Researcher: How does a binder grip a mostly helical site where acidic side chains sit among aromatic ones? It has to accommodate charge and cover nonpolar surface in the same small area. The target is a DUF2132 domain-containing protein, and the binder is a nanobody, numbered sequentially along its chain.

Target sequence: MSKEQPNNPLHGIKLATILEELYLEYGWEELGYALNINAFKNNPTYKSSLKFLRTTPWAREKVEKFYLKNMID

Starting nanobody: QVQLVESGGGLVQAGGSLRLSCAASRRTSNIGYTAWFRQAPGKEREFVAKIRVTIGFKTYGDSVKGRFTISRDKGKNTVYLQMDSLKPEDTAVYYCAARYRRGSLDSPDDVDYWGQGTQVTVSS

Predicted structure:
Amino acid sequence: MSKEQPNNPLHGIKLATILEELYLEYGWEELGYALNINAFKNNPTYKSSLKFLRTTPWAREKVEKFYLKNMID
Amino acid sequence: QVQLVESGGGLVQAGGSLRLSCAASRRTSNIGYTAWFRQAPGKEREFVAKIRVTIGFKTYGDSVKGRFTISRDKGKNTVYLQMDSLKPEDTAVYYCAARYRRGSLDSPDDVDYWGQGTQVTVSS
Repeated sequence: MSKEQPNNPLHGIKLATILEELYLEYGWEELGYALNINAFKNNPTYKSSLKFLRTTPWAREKVEKFYLKNMID
Repeated sequence: QVQLVESGGGLVQAGGSLRLSCAASRRTSNIGYTAWFRQAPGKEREFVAKIRVTIGFKTYGDSVKGRFTISRDKGKNTVYLQMDSLKPEDTAVYYCAARYRRGSLDSPDDVDYWGQGTQVTVSS
């Protein structure tokens, strides 16, 4: 379970921004492949995906870890 | 700047196989795709295959699907093209290509860095 801590590398970064940047970089097909998240494979939209991530902690964690690994560097 | 060097080209009989290599001068975090294009005499450069560097997602041109395989060795900054069931129509100069992050790599106009090319000749 994720905690809000001052040393969280994503502190202050909105999930909406993370998803938008990932979508622009990869598109849904590559994100679905990379993350193995069914919601990204079945007719995703930005809105539906964001709602899913906001309500699904395991998926949000996958997305945030992928962003840190692949987008920050 | 990234420099791309191809190797492994040559003469092969139809039905045969070759493996091309593309070595990058250094690892870079800004490369989104590495790809292969080819150019037959008198024709435009044609997309062959690409790989999304960070995740390994692969895409192939219709004329090579099922016969060619793109792969990479992350530790050596090397991308490979395994070419099986070769046909005379595959005869071309094969170019390694790289694109910065964002955007597709589907045409020669999308490419940021080109290699010098390696000749593949498939005889009947």

Modeller: Every structure and binding outcome here comes from computation, not experiment. In the starting model, the binder's CDR2 carries R52, T54, I55 and F57 onto the target. Its CDR1 Y33 hydrogen-bonds to target E30, while R101 and R102 in CDR3 form salt bridges with target E25.

Researcher: I need a binder at least as good as the parent sequence, meaning the best so far. Does the R52M variant clear that bar?

Modeller: No, it is predicted to fall short. Binder R52 bridges target E25 and E30, hydrogen-bonds to the E25 backbone and lies against Y26. The variant has no reliable placement, probably because methionine offers length without charge or hydrogen-bond donors.

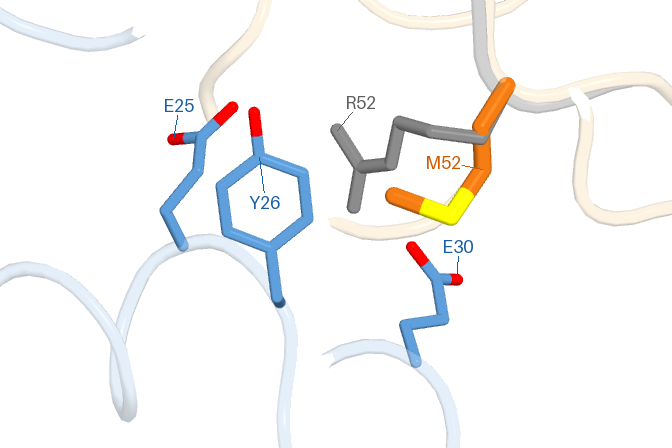
R52M on the parent's pose near target E25, Y26 and E30, with the old side chain gray, the new one orange and target residues blue. The close-ups each come from a single predicted structure, whose polar contacts are dashed; the description keeps to bonds found in a majority of the models.

Researcher: Is the binder improved by I55F with R102A?

Modeller: It appears not; predicted binding worsens. Binder I55 nestles against target Y26, E30, A34 and F66, where a ring may be too bulky, and alanine at 102 cannot pair with E25. The pose becomes uncertain, and either replacement could be responsible.

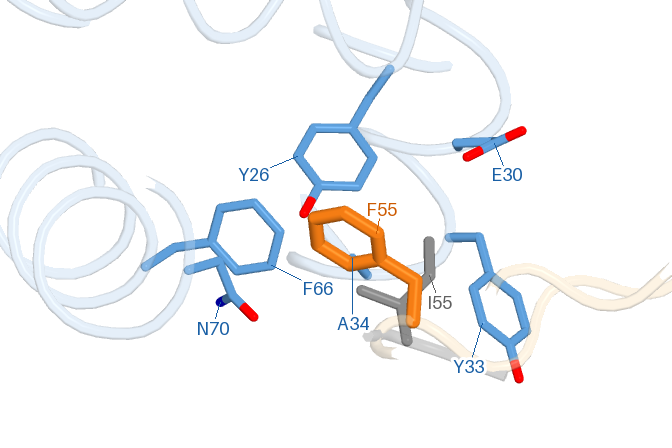
I55F on the parent's pose, near target Y26, E30, A34 and F66.

Researcher: What happens when the binder carries Y33T, R52Y and R101Q?

Modeller: Predicted binding deteriorates, with no dependable pose. The original residues all make polar contacts with target E25 or E30. Removing two positive charges beside those glutamates is a plausible cause.

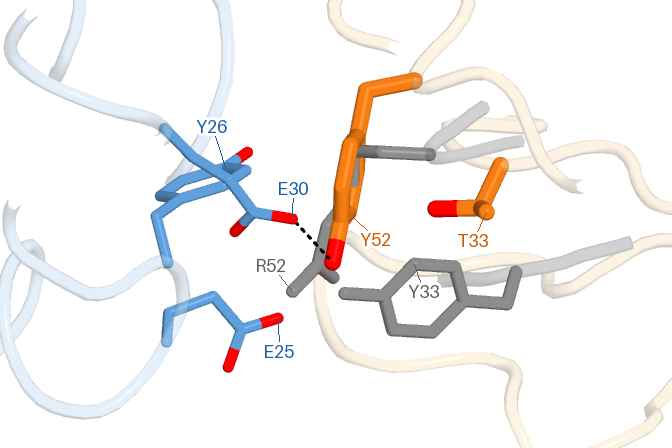
R52Y and Y33T near target E25, Y26 and E30.

Researcher: Gain, loss or no change from binder Y33F?

Modeller: A predicted gain, so this becomes the parent sequence. Without its hydroxyl, the ring has no steady target contact. The hydrogen bond from binder T54 to target Y26 and the salt bridge from R101 to E25 also disappear. However, binder R102 now reaches target M71 and pairs with D73, so the benefit may come from a rearranged interface.

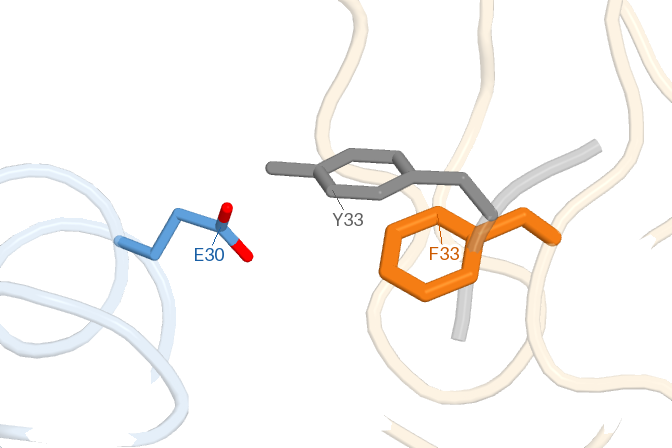
Binder Y33F near target E30.

Researcher: Does a variant with T28D, G32A and T54N at least match the parent sequence?

Modeller: Yes, it is predicted to surpass it, and all three carry forward. Binder T54 only grazes target Y26 and N70, whereas asparagine hydrogen-bonds to both, its amide being able to donate and accept. That is the likeliest explanation, since CDR1 positions 28 and 32 make no steady contact, though their effects are not separated.

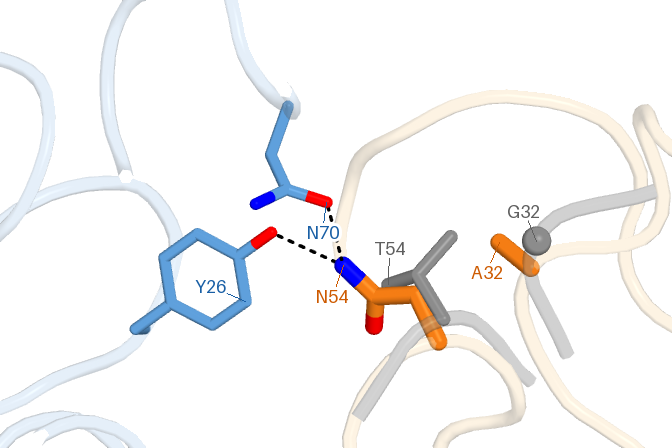
T54N and G32A with target Y26 and N70.

Researcher: Is the binder improved by F33Y, G103R and S107T?

Modeller: It appears not; modelled binding worsens. Tyrosine regains its hydrogen bond to target E30. In CDR3, however, the G103 backbone bond to target E25 gives way to a glancing arginine contact, and R102 loses target D73. Position 107 has no steady contact either way. Added positive charge evidently guarantees nothing here.

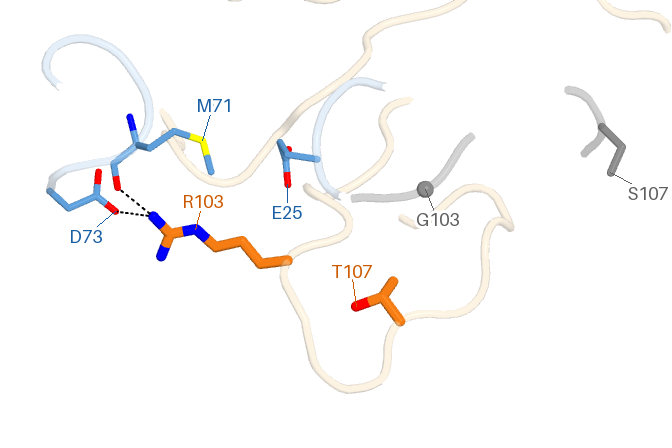
G103R and S107T near target E25, M71 and D73, with the parent laid onto the variant's pose.

Researcher: What happens to binding with F57Y?

Modeller: It is predicted to deteriorate sharply. Both rings rest on target E29, E30 and Y33, and tyrosine adds a hydrogen bond to E29, while binder R102 loses its bridge to D73. The hydroxyl may cost more to strip of water than it repays, but the contacts do not clearly explain so large a drop.

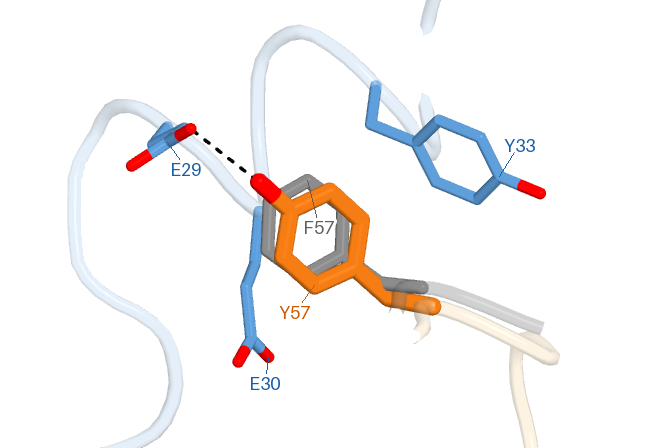
F57Y against target E29, E30 and Y33.

Researcher: Gain, loss or no change from N54T with S107Y?

Modeller: A large predicted loss. The shorter threonine gives up the hydrogen bonds to target Y26 and N70, and the bridge from binder R102 to D73 goes too. Y107 finds no steady contact, although it could affect the loop's shape.

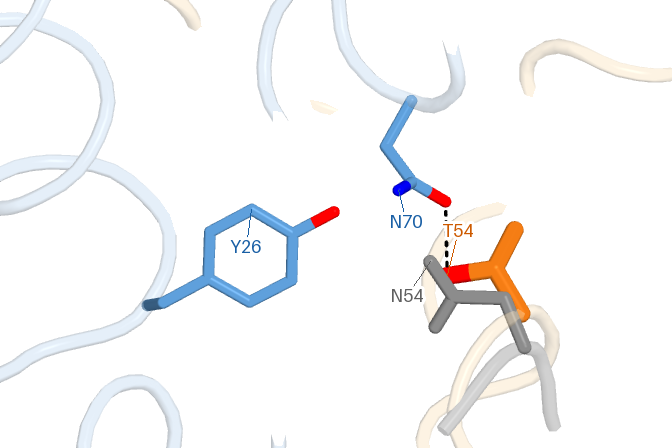
N54T beside target Y26 and N70.

Researcher: Does R52Q with R102N hold its own against the parent sequence?

Modeller: No, it is predicted to fall far short, with no trustworthy placement. In the parent, binder R52 pairs with target E25 and E30, and R102 with D73. Neutral amides can hydrogen-bond but cannot replace those salt bridges.

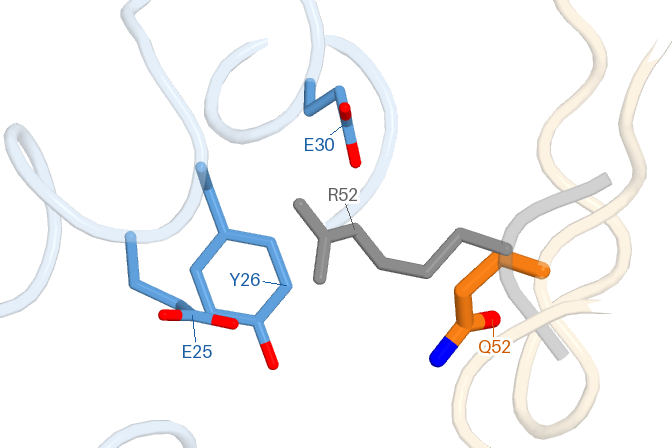
R52Q on the parent's pose, near target E25, Y26 and E30.

Researcher: Is the binder improved by N54I?

Modeller: It appears not; predicted binding worsens greatly and the pose is unresolved. Isoleucine's side chain cannot hydrogen-bond to target Y26 or N70. Because this replacement comes alone, it supports a specific role for the asparagine.

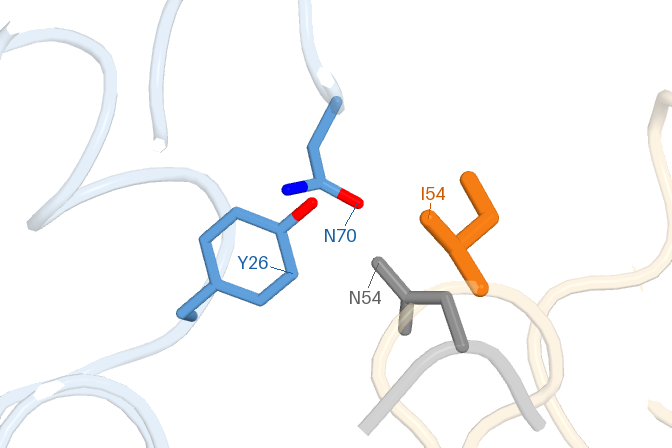
N54I near target Y26 and N70.

Researcher: What happens with F57Y, R102Y and G103I together?

Modeller: Modelled binding deteriorates sharply, leaving no credible pose. F57Y is already unfavorable alone. Tyrosine at 102 also cannot form a salt bridge with target D73, and isoleucine may restrict the backbone that lets binder G103 bond to E25.

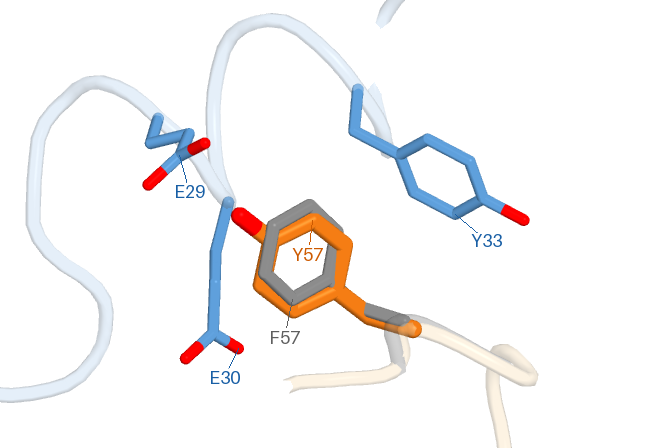
F57Y on the parent's pose, near target E29, E30 and Y33.

Researcher: Gain, loss or no change from N54T with L105P?

Modeller: A predicted loss. Threonine again forfeits both hydrogen bonds and merely brushes target N70. Binder I55 slips off target A34, although R52 gains packing against E25. Position 105 in CDR3 makes no steady contact before or after, so any effect of proline is probably indirect.

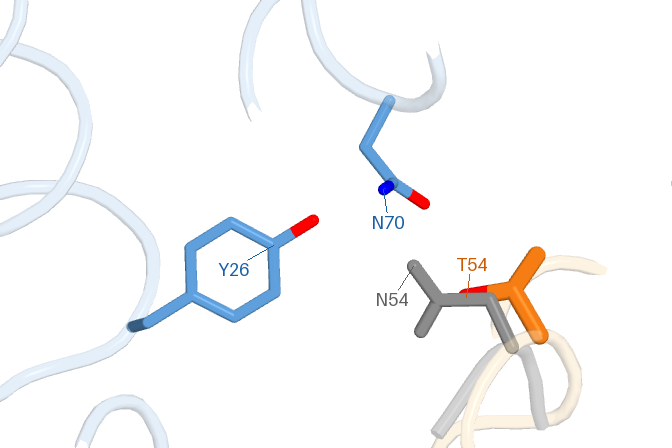
N54T near target Y26 and N70.

Researcher: Is N54K at least as good as the parent sequence?

Modeller: No, it is expected to fall short. Lysine only skims target K69 and N70, and the bonds to Y26 and N70 vanish. This corner seems to suit a compact amide better than a long cation, especially with a target lysine nearby.

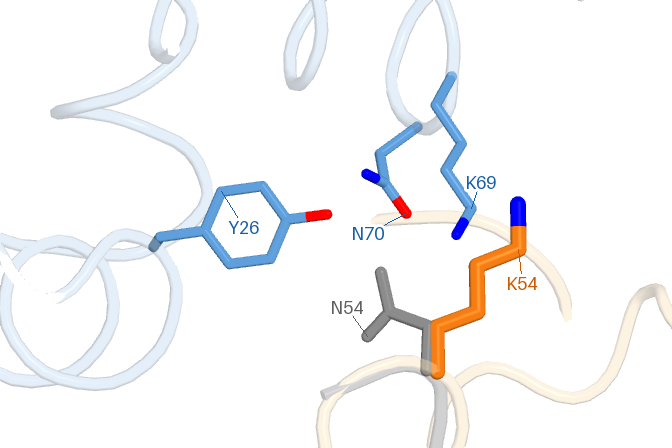
N54K near target Y26, K69 and N70.

Researcher: Is the binder improved by K58T with R102G?

Modeller: It appears so in the predictions, and both are kept. Binder R102 gives up its contacts with target N70, M71 and D73, while glycine bonds to E25 through its backbone. Neighbouring R101 gains a hydrogen bond to the target N70 backbone and pairs with D73, so glycine may let the loop hand that job over. Position 58 in CDR2 has no steady contact, but it could share the credit.

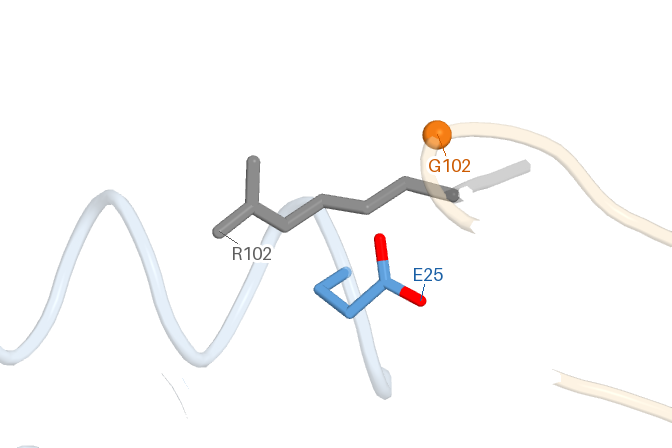
R102G beside target E25, with the parent laid onto the variant's pose.

Researcher: What happens with R52F, N54Q and F57R?

Modeller: Predicted binding deteriorates greatly, and no pose is convincing. Position 52 loses its charge beside target E25 and E30, the amide serving Y26 and N70 gets longer, and the ring against target Y33 is gone. Arginine at 57 does not rescue the combination, despite the nearby glutamates.

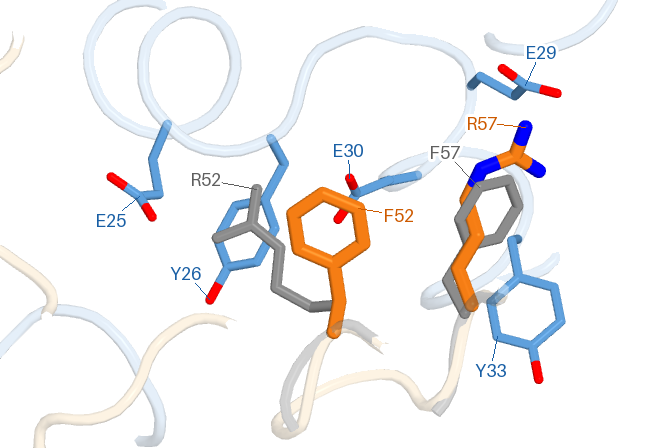
R52F and F57R on the parent's pose, near target E25, Y26, E29, E30 and Y33.

Researcher: Gain, loss or no change from R52V with N54L?

Modeller: A large predicted loss, again without a reliable placement. Two nonpolar side chains replace the binder's links to target E25, E30, Y26 and N70, which would probably leave those polar groups poorly satisfied.

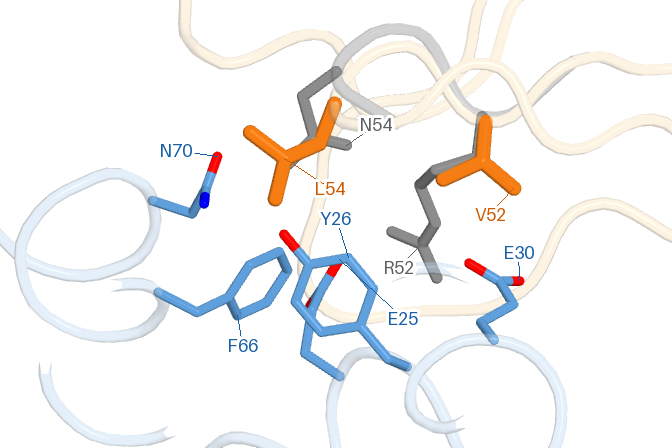
R52V and N54L on the parent's pose, near target E25, Y26, E30 and N70.

Researcher: Which design is best overall, and what does this target want?

Modeller: The best carries T28D, G32A, Y33F, T54N, K58T and R102G. It is predicted to bind far better than the start, with moderate confidence in its interface.

Final nanobody: QVQLVESGGGLVQAGGSLRLSCAASRRDSNIAFTAWFRQAPGKEREFVAKIRVNIGFTTYGDSVKGRFTISRDKGKNTVYLQMDSLKPEDTAVYYCAARYRGGSLDSPDDVDYWGQGTQVTVSS

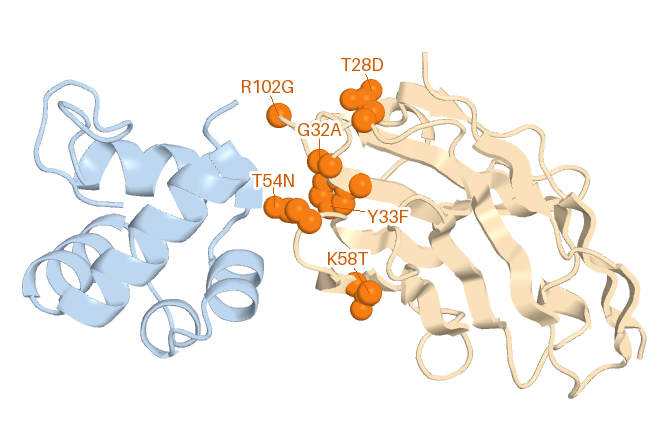
The final complex, with the target pale blue, the binder pale orange and side chains that differ from the start as orange spheres.

Modeller: The predictions favor a CDR2 with arginine at 52 bridging target E25 and E30, and asparagine at 54 bonding to Y26 and N70. Beside them, binder I55 covers target Y26, A34 and F66, and F57 rests on E29, E30 and Y33. In CDR3, the favored arrangement has R101 reaching target N70 and D73, with the G102 backbone meeting E25.

They argue against removing the charge at binder position 52, putting nonpolar residues or lysine at 54, and adding a hydroxyl to the rings at 33 or 57. An extra hydrogen bond or positive charge is not enough by itself, and the modelled interface does best with a few well-placed polar groups beside nonpolar packing.